Nanobody variants against a SnoaL-like domain-containing protein

The target was a SnoaL-like domain-containing protein from Pseudomonadota, possibly a single domain of it. Its sequence: MTANFTGPLEDRVAIREVIETYADAVNRFDEELWASLWVEDSHWDLSHYPELGIVNGKRAIVDLWRSAMPAYPQLSFMVTIGAIRVDGDAAEARAYISEVYAEPGTERDKRARACYNDRLVRRDGRWFLQSRVFNIIHQT

The starting binder was a 116-residue nanobody: QLQLVESGGGLVQAGGSMRLSCAASGTFGIILMGWHRQAPGKQRELVAKIFVRTPKYDDSVKGRFTISRDNTKNTVYLQMNSLKVEDTAVYYCAASVDAKSNDLYWGQGTQVTVSS

Predicted starting complex, target first:
């Protein structure tokens, strides 16, 4: 079994910061910061939700996020990173997500626990999300 | 409360065209808008929907109907060309504000009648 954290330390720290910056941008509703984390040829796999599917390309990913986020003004997004494995200019990561949010149109809080399986690429000395695959663990 | 108001229905001859409009009121982030229809004695069925910017159509209307959305007005349109008697139905606007749910908000419906 391979170790959960492999590859150069500087790359692993940079990737951890990409994933943690994603969570900060969600919590602060910072679209520009959130968008900056995606490479142009990227994929956001939300197939768990029937109407969302796989969103291809940075523009479409940001469009969906911009369209959806106003419905969740009190969203809390927490992350714990489980694995980062670097291979040259490519990497894989596993991130566990805990979300708390108000169901739109109600006062009822809902909770979701999920896992993102990520692929990242280094371009121009920076790491970017190339794909994120969302898998629900539990949702109330 | 999100409210959906359809307009543009009426009577049209087979082969003709008609445009439906649906305006949404409220301050929700709307990610899905669409049209469903219910013919007499039949169940309500999907006609077309536009998810963010991507349209999808039922096979029975593909190539004849076009869905479009004006995000500045929170309005969805259904352009219906080459209308057939089989397209006669009450057309309902639908919208979703919750990416984490399949729940839909519905309009009151507008009658479209296609005469031969």
């Amino acid at each position: 079994m391979t170790a959960n954290f492999t590859g150069p330390l500087e790359d692993r720290v940079a990737i951890r910061e990409v994933i943690e910056t994603y969570a900060d941008a969600v919590n602060r509703f910072d679209e520009e910061l959130w968008a900056s984390l995606w490479v142009e040829d990227s994929h956001w796999d939300l197939s768990h939700y029937p109407e969302l599917g796989i969103v291809n390309g940075k523009r479409a990913i940001v469009d969906l996020w911009r369209s959806a986020m106003p419905a969740y003004p009190q969203l809390s997004f927490m992350v714990t990173i489980g694995a980062i494995r670097v291979d040259g200019d490519a990497a894989e990561a596993r991130a566990y997500i805990s979300e708390v949010y108000a169901e739109p149109g109600t006062e009822r809080d809902k909770r979701a626990r999920a896992c993102y399986n990520d692929r990242l690429v280094r371009r121009d000395g920076r790491w970017f999300l190339q794909s994120r695959v969302f898998n629900i663990i539990h949702q109330t | 409360q999100l409210q959906l108001v359809e307009s543009g229905g009426g009577l049209v001859q087979a082969g003709g065209s008609m445009r439906l409009s649906c305006a949404a009121s409220g301050t929700f982030g709307i990610i899905l808008m669409g049209w469903h229809r219910q013919a007499p004695g039949k169940q309500r069925e999907l006609v077309a929907k536009i998810f963010v910017r991507t349209p999808k159509y039922d096979d029975s209307v593909k190539g004849r109907f076009t869905i479009s959305r004006d995000n500045t007005k929170n309005t969805v349109y259904l352009q219906m060309n080459s209308l057939k008697v089989e397209d006669t139905a009450v057309y309902y606007c639908a919208a979703s504000v919750d990416a984490k749910s399949n729940d839909l908000y519905w309009g009151q419906g507008t009658q479209v009648t296609v005469s031969s």

The site comprised a helical stretch of the target from R59 to A71, loops bearing Y49 to L52, Y72 and E103 to G105, and strand residues including E99, Y101 and Q139. Numbering is sequential along each chain, not an antibody scheme. All structures and binding effects here were computed, not measured. Each variant was made from the parent, the best design at that point.

1. With G29->F and D98->Y in place, the binder was predicted to underperform the parent. G29 in CDR1 had grazed target S67, P70 and A71, while D98 in CDR3 had hydrogen-bonded to target Y72. The variant had no reliable pose, and neither new ring could be blamed alone.

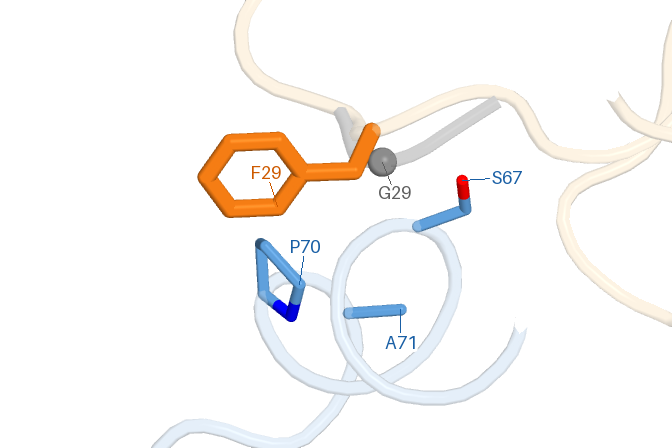
G29->F overlaid on the parent's pose, with the old residue gray, the new orange, and target S67, P70 and A71 blue. Only one of the repeated predictions is pictured each time, with dashes for its possible hydrogen bonds; the description keeps to bonds found in a majority of the models.

2. On this prediction, R53->D with K100->W would make binding weaker. Both mutations removed salt-bridging residues: R53 in CDR2 had paired with target D63, and K100 in CDR3 with target E99. An aspartate near D63 may have been repelled, but there was no dependable pose to check.

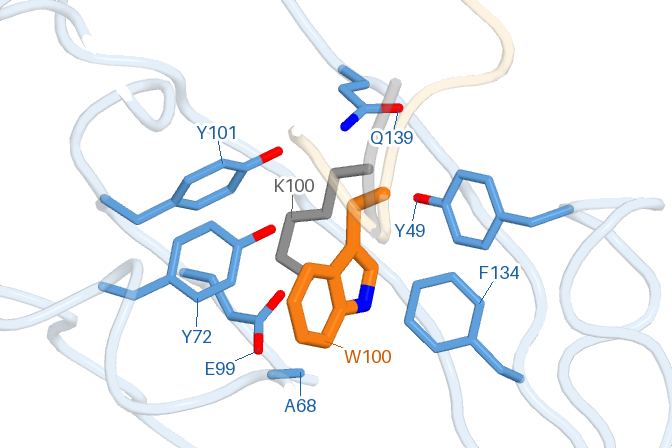
K100->W among target Y49, Y72, E99 and Y101.

3. The predicted affinity for V52->N with A99->I was essentially unaltered, and the parent stayed. In CDR3, I99 packed against target W44, L46, L52, L64 and A68, replacing alanine's backbone hydrogen bond to Y72. In CDR2, N52 gave up valine's packing on target D63 and L64. Hydrophobic gain and loss may have cancelled.

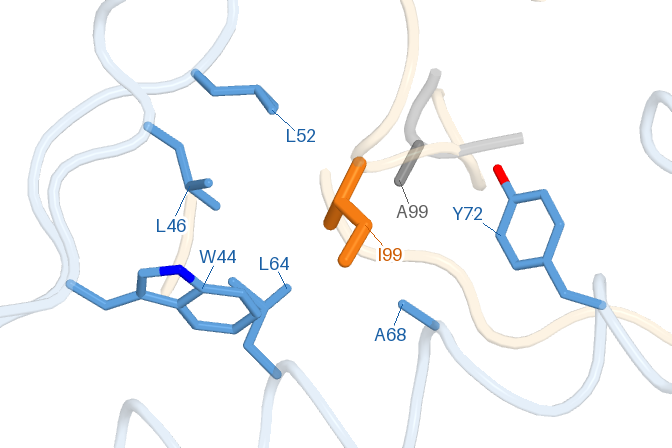
A99->I with target W44, L46, L52, L64 and A68.

4. In the modelled complex, L32->Y was an affinity-reducing change. The CDR1 leucine had only brushed target E51, and the tyrosine variant could not be placed with confidence, so the contacts did not explain the decline.

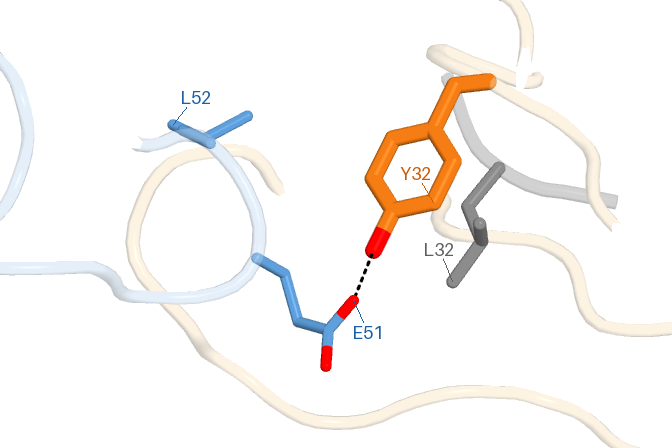
L32->Y beside target E51 and L52.

5. With F51->Y in place, the binder was expected to fall short of the parent. F51 in CDR2 had rested against target E51, L52 and L64. No trustworthy pose emerged, but an added hydroxyl could be costly to bury beside leucines.

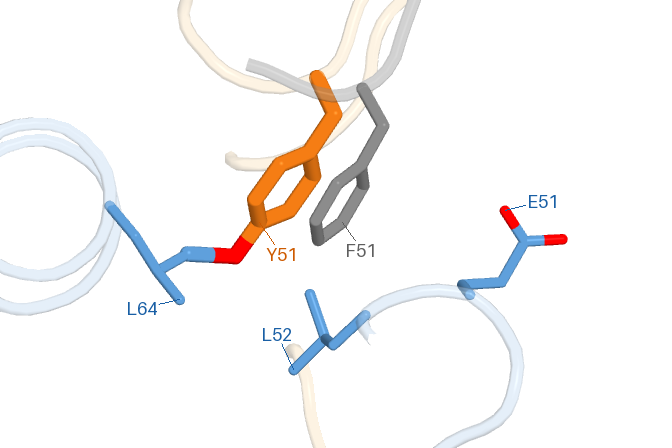
F51->Y near target E51, L52 and L64.

6. As computed, R53->H would leave binding about the same, and it was not kept. Arginine had formed a salt bridge with target D63 while sitting near the like-charged target R59 and R66. Histidine packed against D63 and hydrogen-bonded to it, perhaps giving up attraction and repulsion in similar measure.

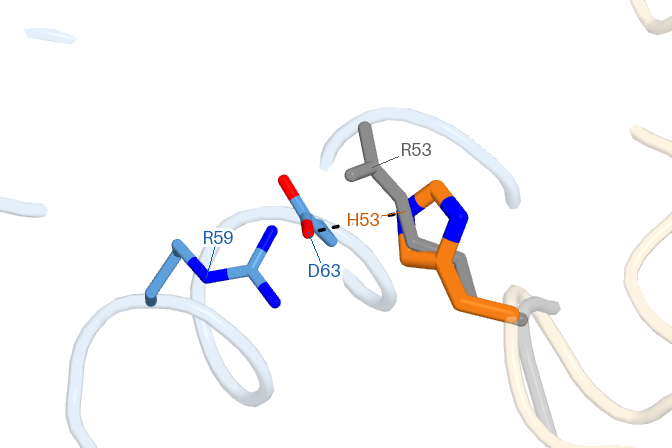
R53->H beside target R59 and D63.

7. The predicted affinity for F28->L with V52->W was compromised. F28 in CDR1 had lain against target G105, and V52 against the target helix at D63 and L64. The pose became uncertain; either the lost ring or the added bulk beside the helix could have been responsible.

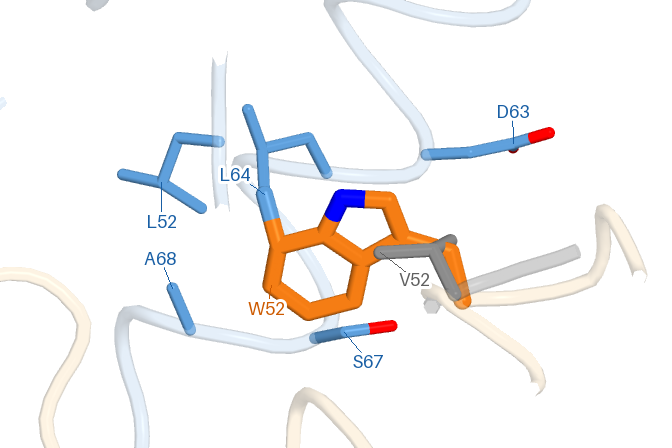
V52->W with target D63, L64, S67 and A68.

8. F51->L with N102->D was computed to be affinity-reducing. Leucine removed the aromatic face that had met target L52 and L64, and aspartate added negative charge where CDR3 skimmed target P50 and E51. Both were plausible costs, although the variant gave no settled pose.

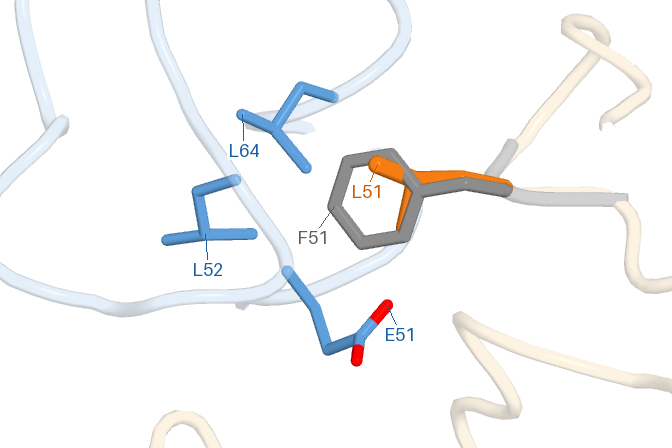
F51->L overlaid on the parent's pose, with target E51, L52 and L64.

9. Carrying R53->L and D98->Y, the binder was predicted to bind less well than the parent. The side chains that had bonded to target D63 and Y72 were both replaced, and no reliable pose remained. Y98 had now appeared in two poorer variants, but never alone.

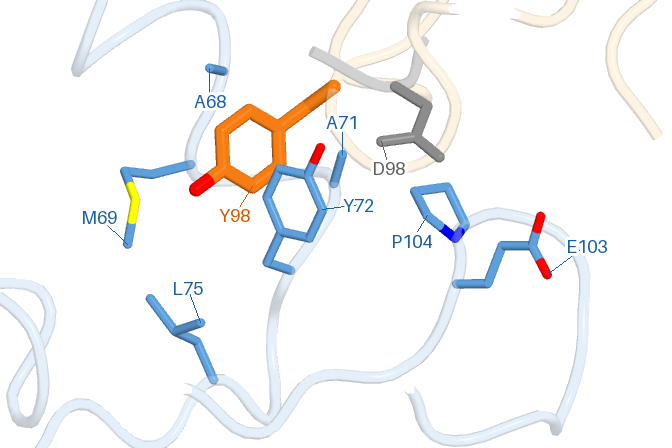
D98->Y overlaid on the parent's pose, with target Y72, E103 and P104.

10. On this prediction, G29->N with S96->L would make binding far stronger, and the variant became the parent. N29 hydrogen-bonded to the backbone of target S67, using an amide side chain where glycine had offered none. L96 in CDR3 lightly touched target E51 and L52, whereas serine had made no steady contact. Binder K49 gained a hydrogen bond to the backbone of target E51, and binder L104 packed on the same residue, while binder I31 and V52 lost some helix packing. Anchoring on both helix and loop may explain the gain, which could not be assigned to either mutation.

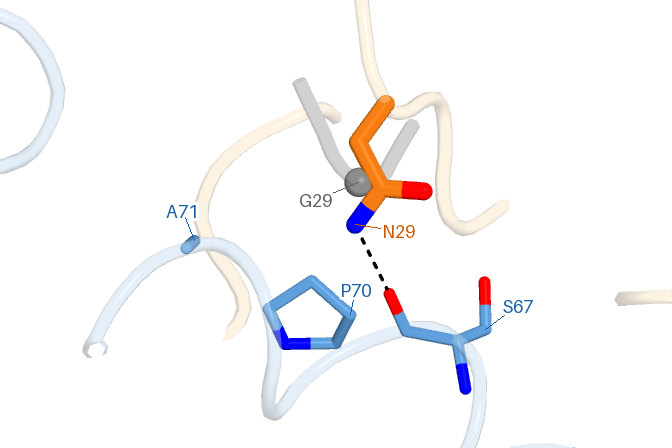
G29->N beside target S67, P70 and A71.

11. The predicted affinity for R53->G was improved, and the mutation was carried forward. Glycine made no steady contact, surrendering the salt bridge to target D63 and packing on target R59, but binder V52 regained its packing on target L64. Relief from repulsion by target R59 and R66, or a more flexible CDR2, may have outweighed the loss. Since histidine had brought no gain in an earlier parent, charge relief was perhaps only part of the reason.

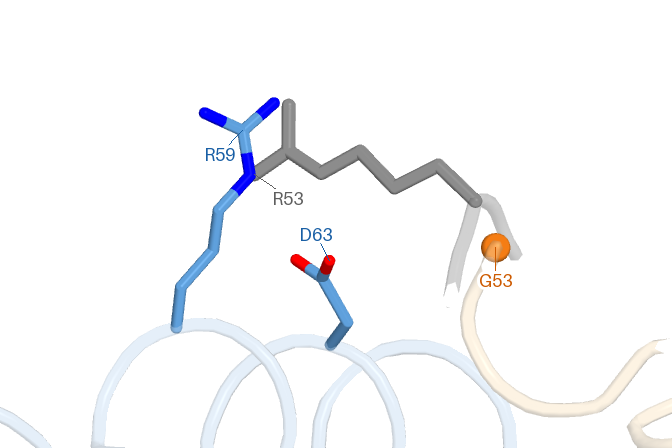
R53->G near target R59 and D63.

12. In the modelled complex, K56->M with K100->Y was affinity-enhancing, and both mutations were kept. Y100 exchanged lysine's salt bridge to target E99 for a hydrogen bond, retained packing on target Y72 and Y101, and added packing on E99 and A112. A ring tipped with a hydroxyl plausibly suited this mix of aromatic and acidic neighbours. Elsewhere, CDR1 gained contacts with target S67 and A71, while binder K49 lost its salt bridge to target E51. Binder position 56 in CDR2 had no steady contact before or after, though an indirect contribution could not be excluded.

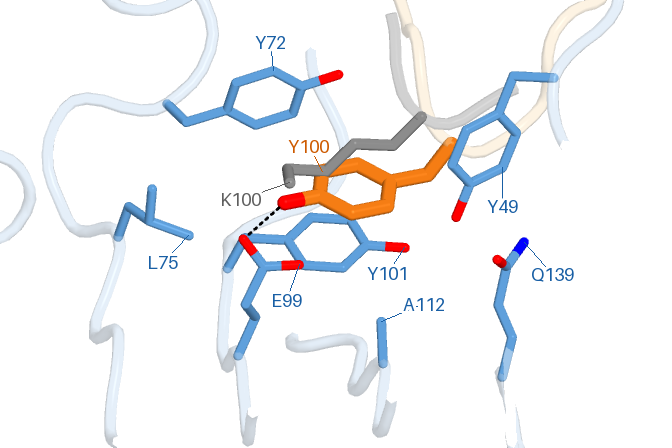
K100->Y among target Y72, E99, Y101 and A112.

13. With D98->T and L104->A in place, the binder was predicted to fall far below the parent. D98 had bonded to target Y72 and packed on P104, and binder L104 had leaned on target E51. The pose was unresolved. Losing these CDR3 supports may have cost more than was gained by removing a negative charge near target E103.

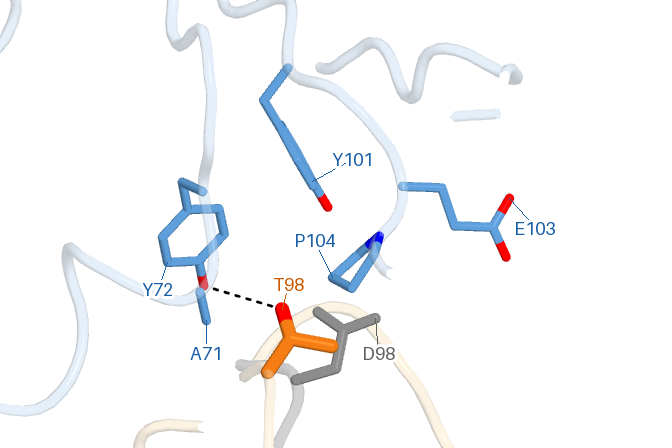
D98->T with target Y72, E103 and P104.

14. As computed, D98->F with A99->W would make binding far weaker. F98 packed on target E103 and P104 but lost the hydrogen bond to Y72. W99 kept its backbone bond and added packing on target W44, L64, A68 and Y72. The extra hydrophobic contact did not rescue the variant, possibly because of the missing bond or crowding by adjacent rings.

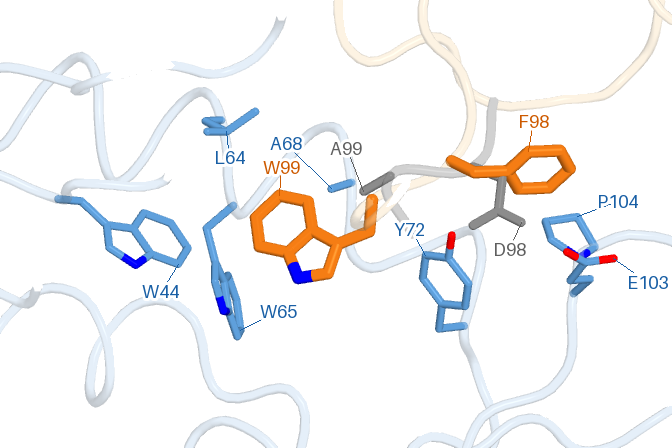
D98->F and A99->W with target W44, L64, Y72, E103 and P104.

15. The predicted affinity for N102->D was about unchanged, so the parent was retained. N102 had packed on target Y49 and E51 and hydrogen-bonded to the E51 backbone, whereas aspartate only skirted P50 and E51. The contacts did not explain why this loss was tolerated.

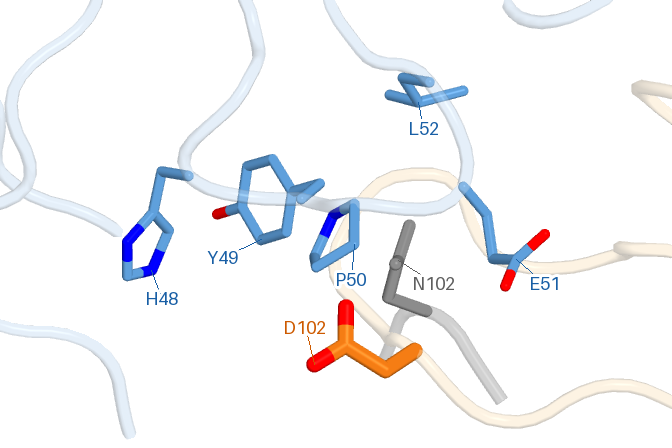
N102->D beside target Y49, P50 and E51.

16. F51->I with N102->Y was modelled as a strongly affinity-reducing change. I51 kept contact with target L64 but traded V55 for D63. Y102 added packing on target L52 and a further hydrogen bond to E51, yet CDR1 lost packing on target P70, A71 and P104. The binder may have shifted, gaining locally at the expense of another loop.

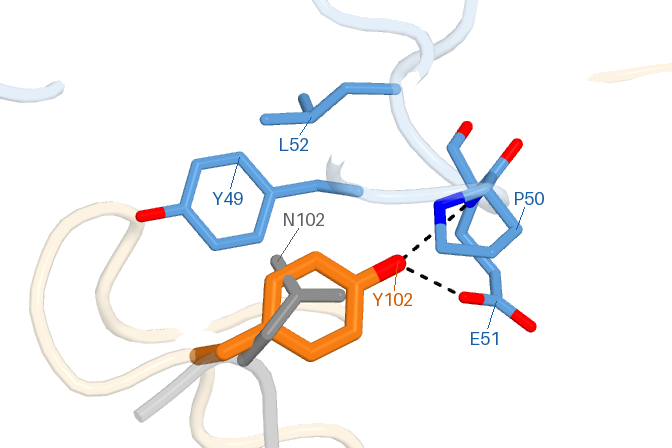
N102->Y beside target Y49, P50, E51 and L52.

17. With K49->Q and Y100->R, the binder was expected to bind far less well than the parent. K49 in CDR2 had hydrogen-bonded to the backbone of target E51, and binder Y100 had nestled among target Y72, E99, Y101 and A112. Arginine could in principle pair with E99, but no credible pose was found. Loss of the ring, the lysine or both may have mattered.

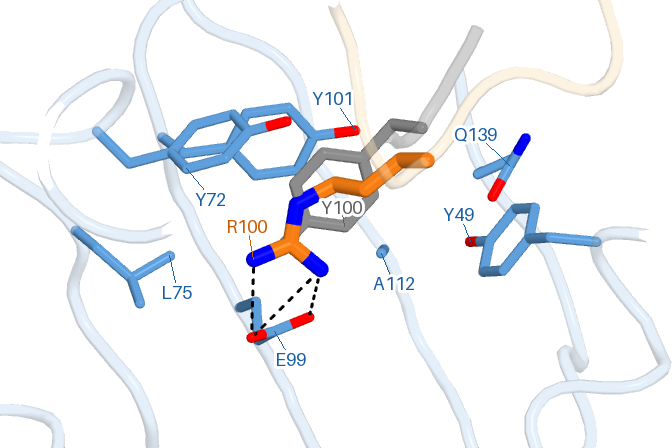
Y100->R among target Y72, E99, Y101 and A112.

The best design was variant 12, carrying G29->N, R53->G, K56->M, S96->L and K100->Y. It was predicted to bind far better than the start, with moderate confidence in its interface. Its sequence: QLQLVESGGGLVQAGGSMRLSCAASGTFNIILMGWHRQAPGKQRELVAKIFVGTPMYDDSVKGRFTISRDNTKNTVYLQMNSLKVEDTAVYYCAALVDAYSNDLYWGQGTQVTVSS

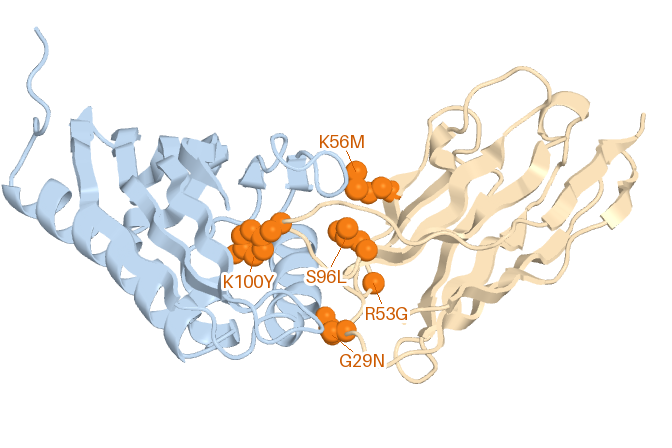
The final complex, with the target pale blue, the binder pale orange and side chains that differ from the start as orange spheres.

For this target, the predictions favored a binder with tyrosine at 100, packed among target Y72, Y101 and A112 and hydrogen-bonded to E99. Beside it they favored aspartate at 98 and a small alanine at 99, both bonding to target Y72. Along the target helix they favored an amide at binder position 29, phenylalanine at 51, a compact valine at 52 and glycine at 53. Binder K49, L96, N102 and L104 lined the target's E51 loop, although 102 tolerated aspartate. Apart from those at 51 and 53, these preferences rested on paired mutations.

The predictions disfavored tyrosine at binder positions 32 and 51, and arginine at 53 relative to glycine. Every variant that replaced F51 or D98 fared worse, and enlarging 99 to reach target W44 brought no net gain in the pairs tried. Extra contacts alone did not ensure stronger predicted binding.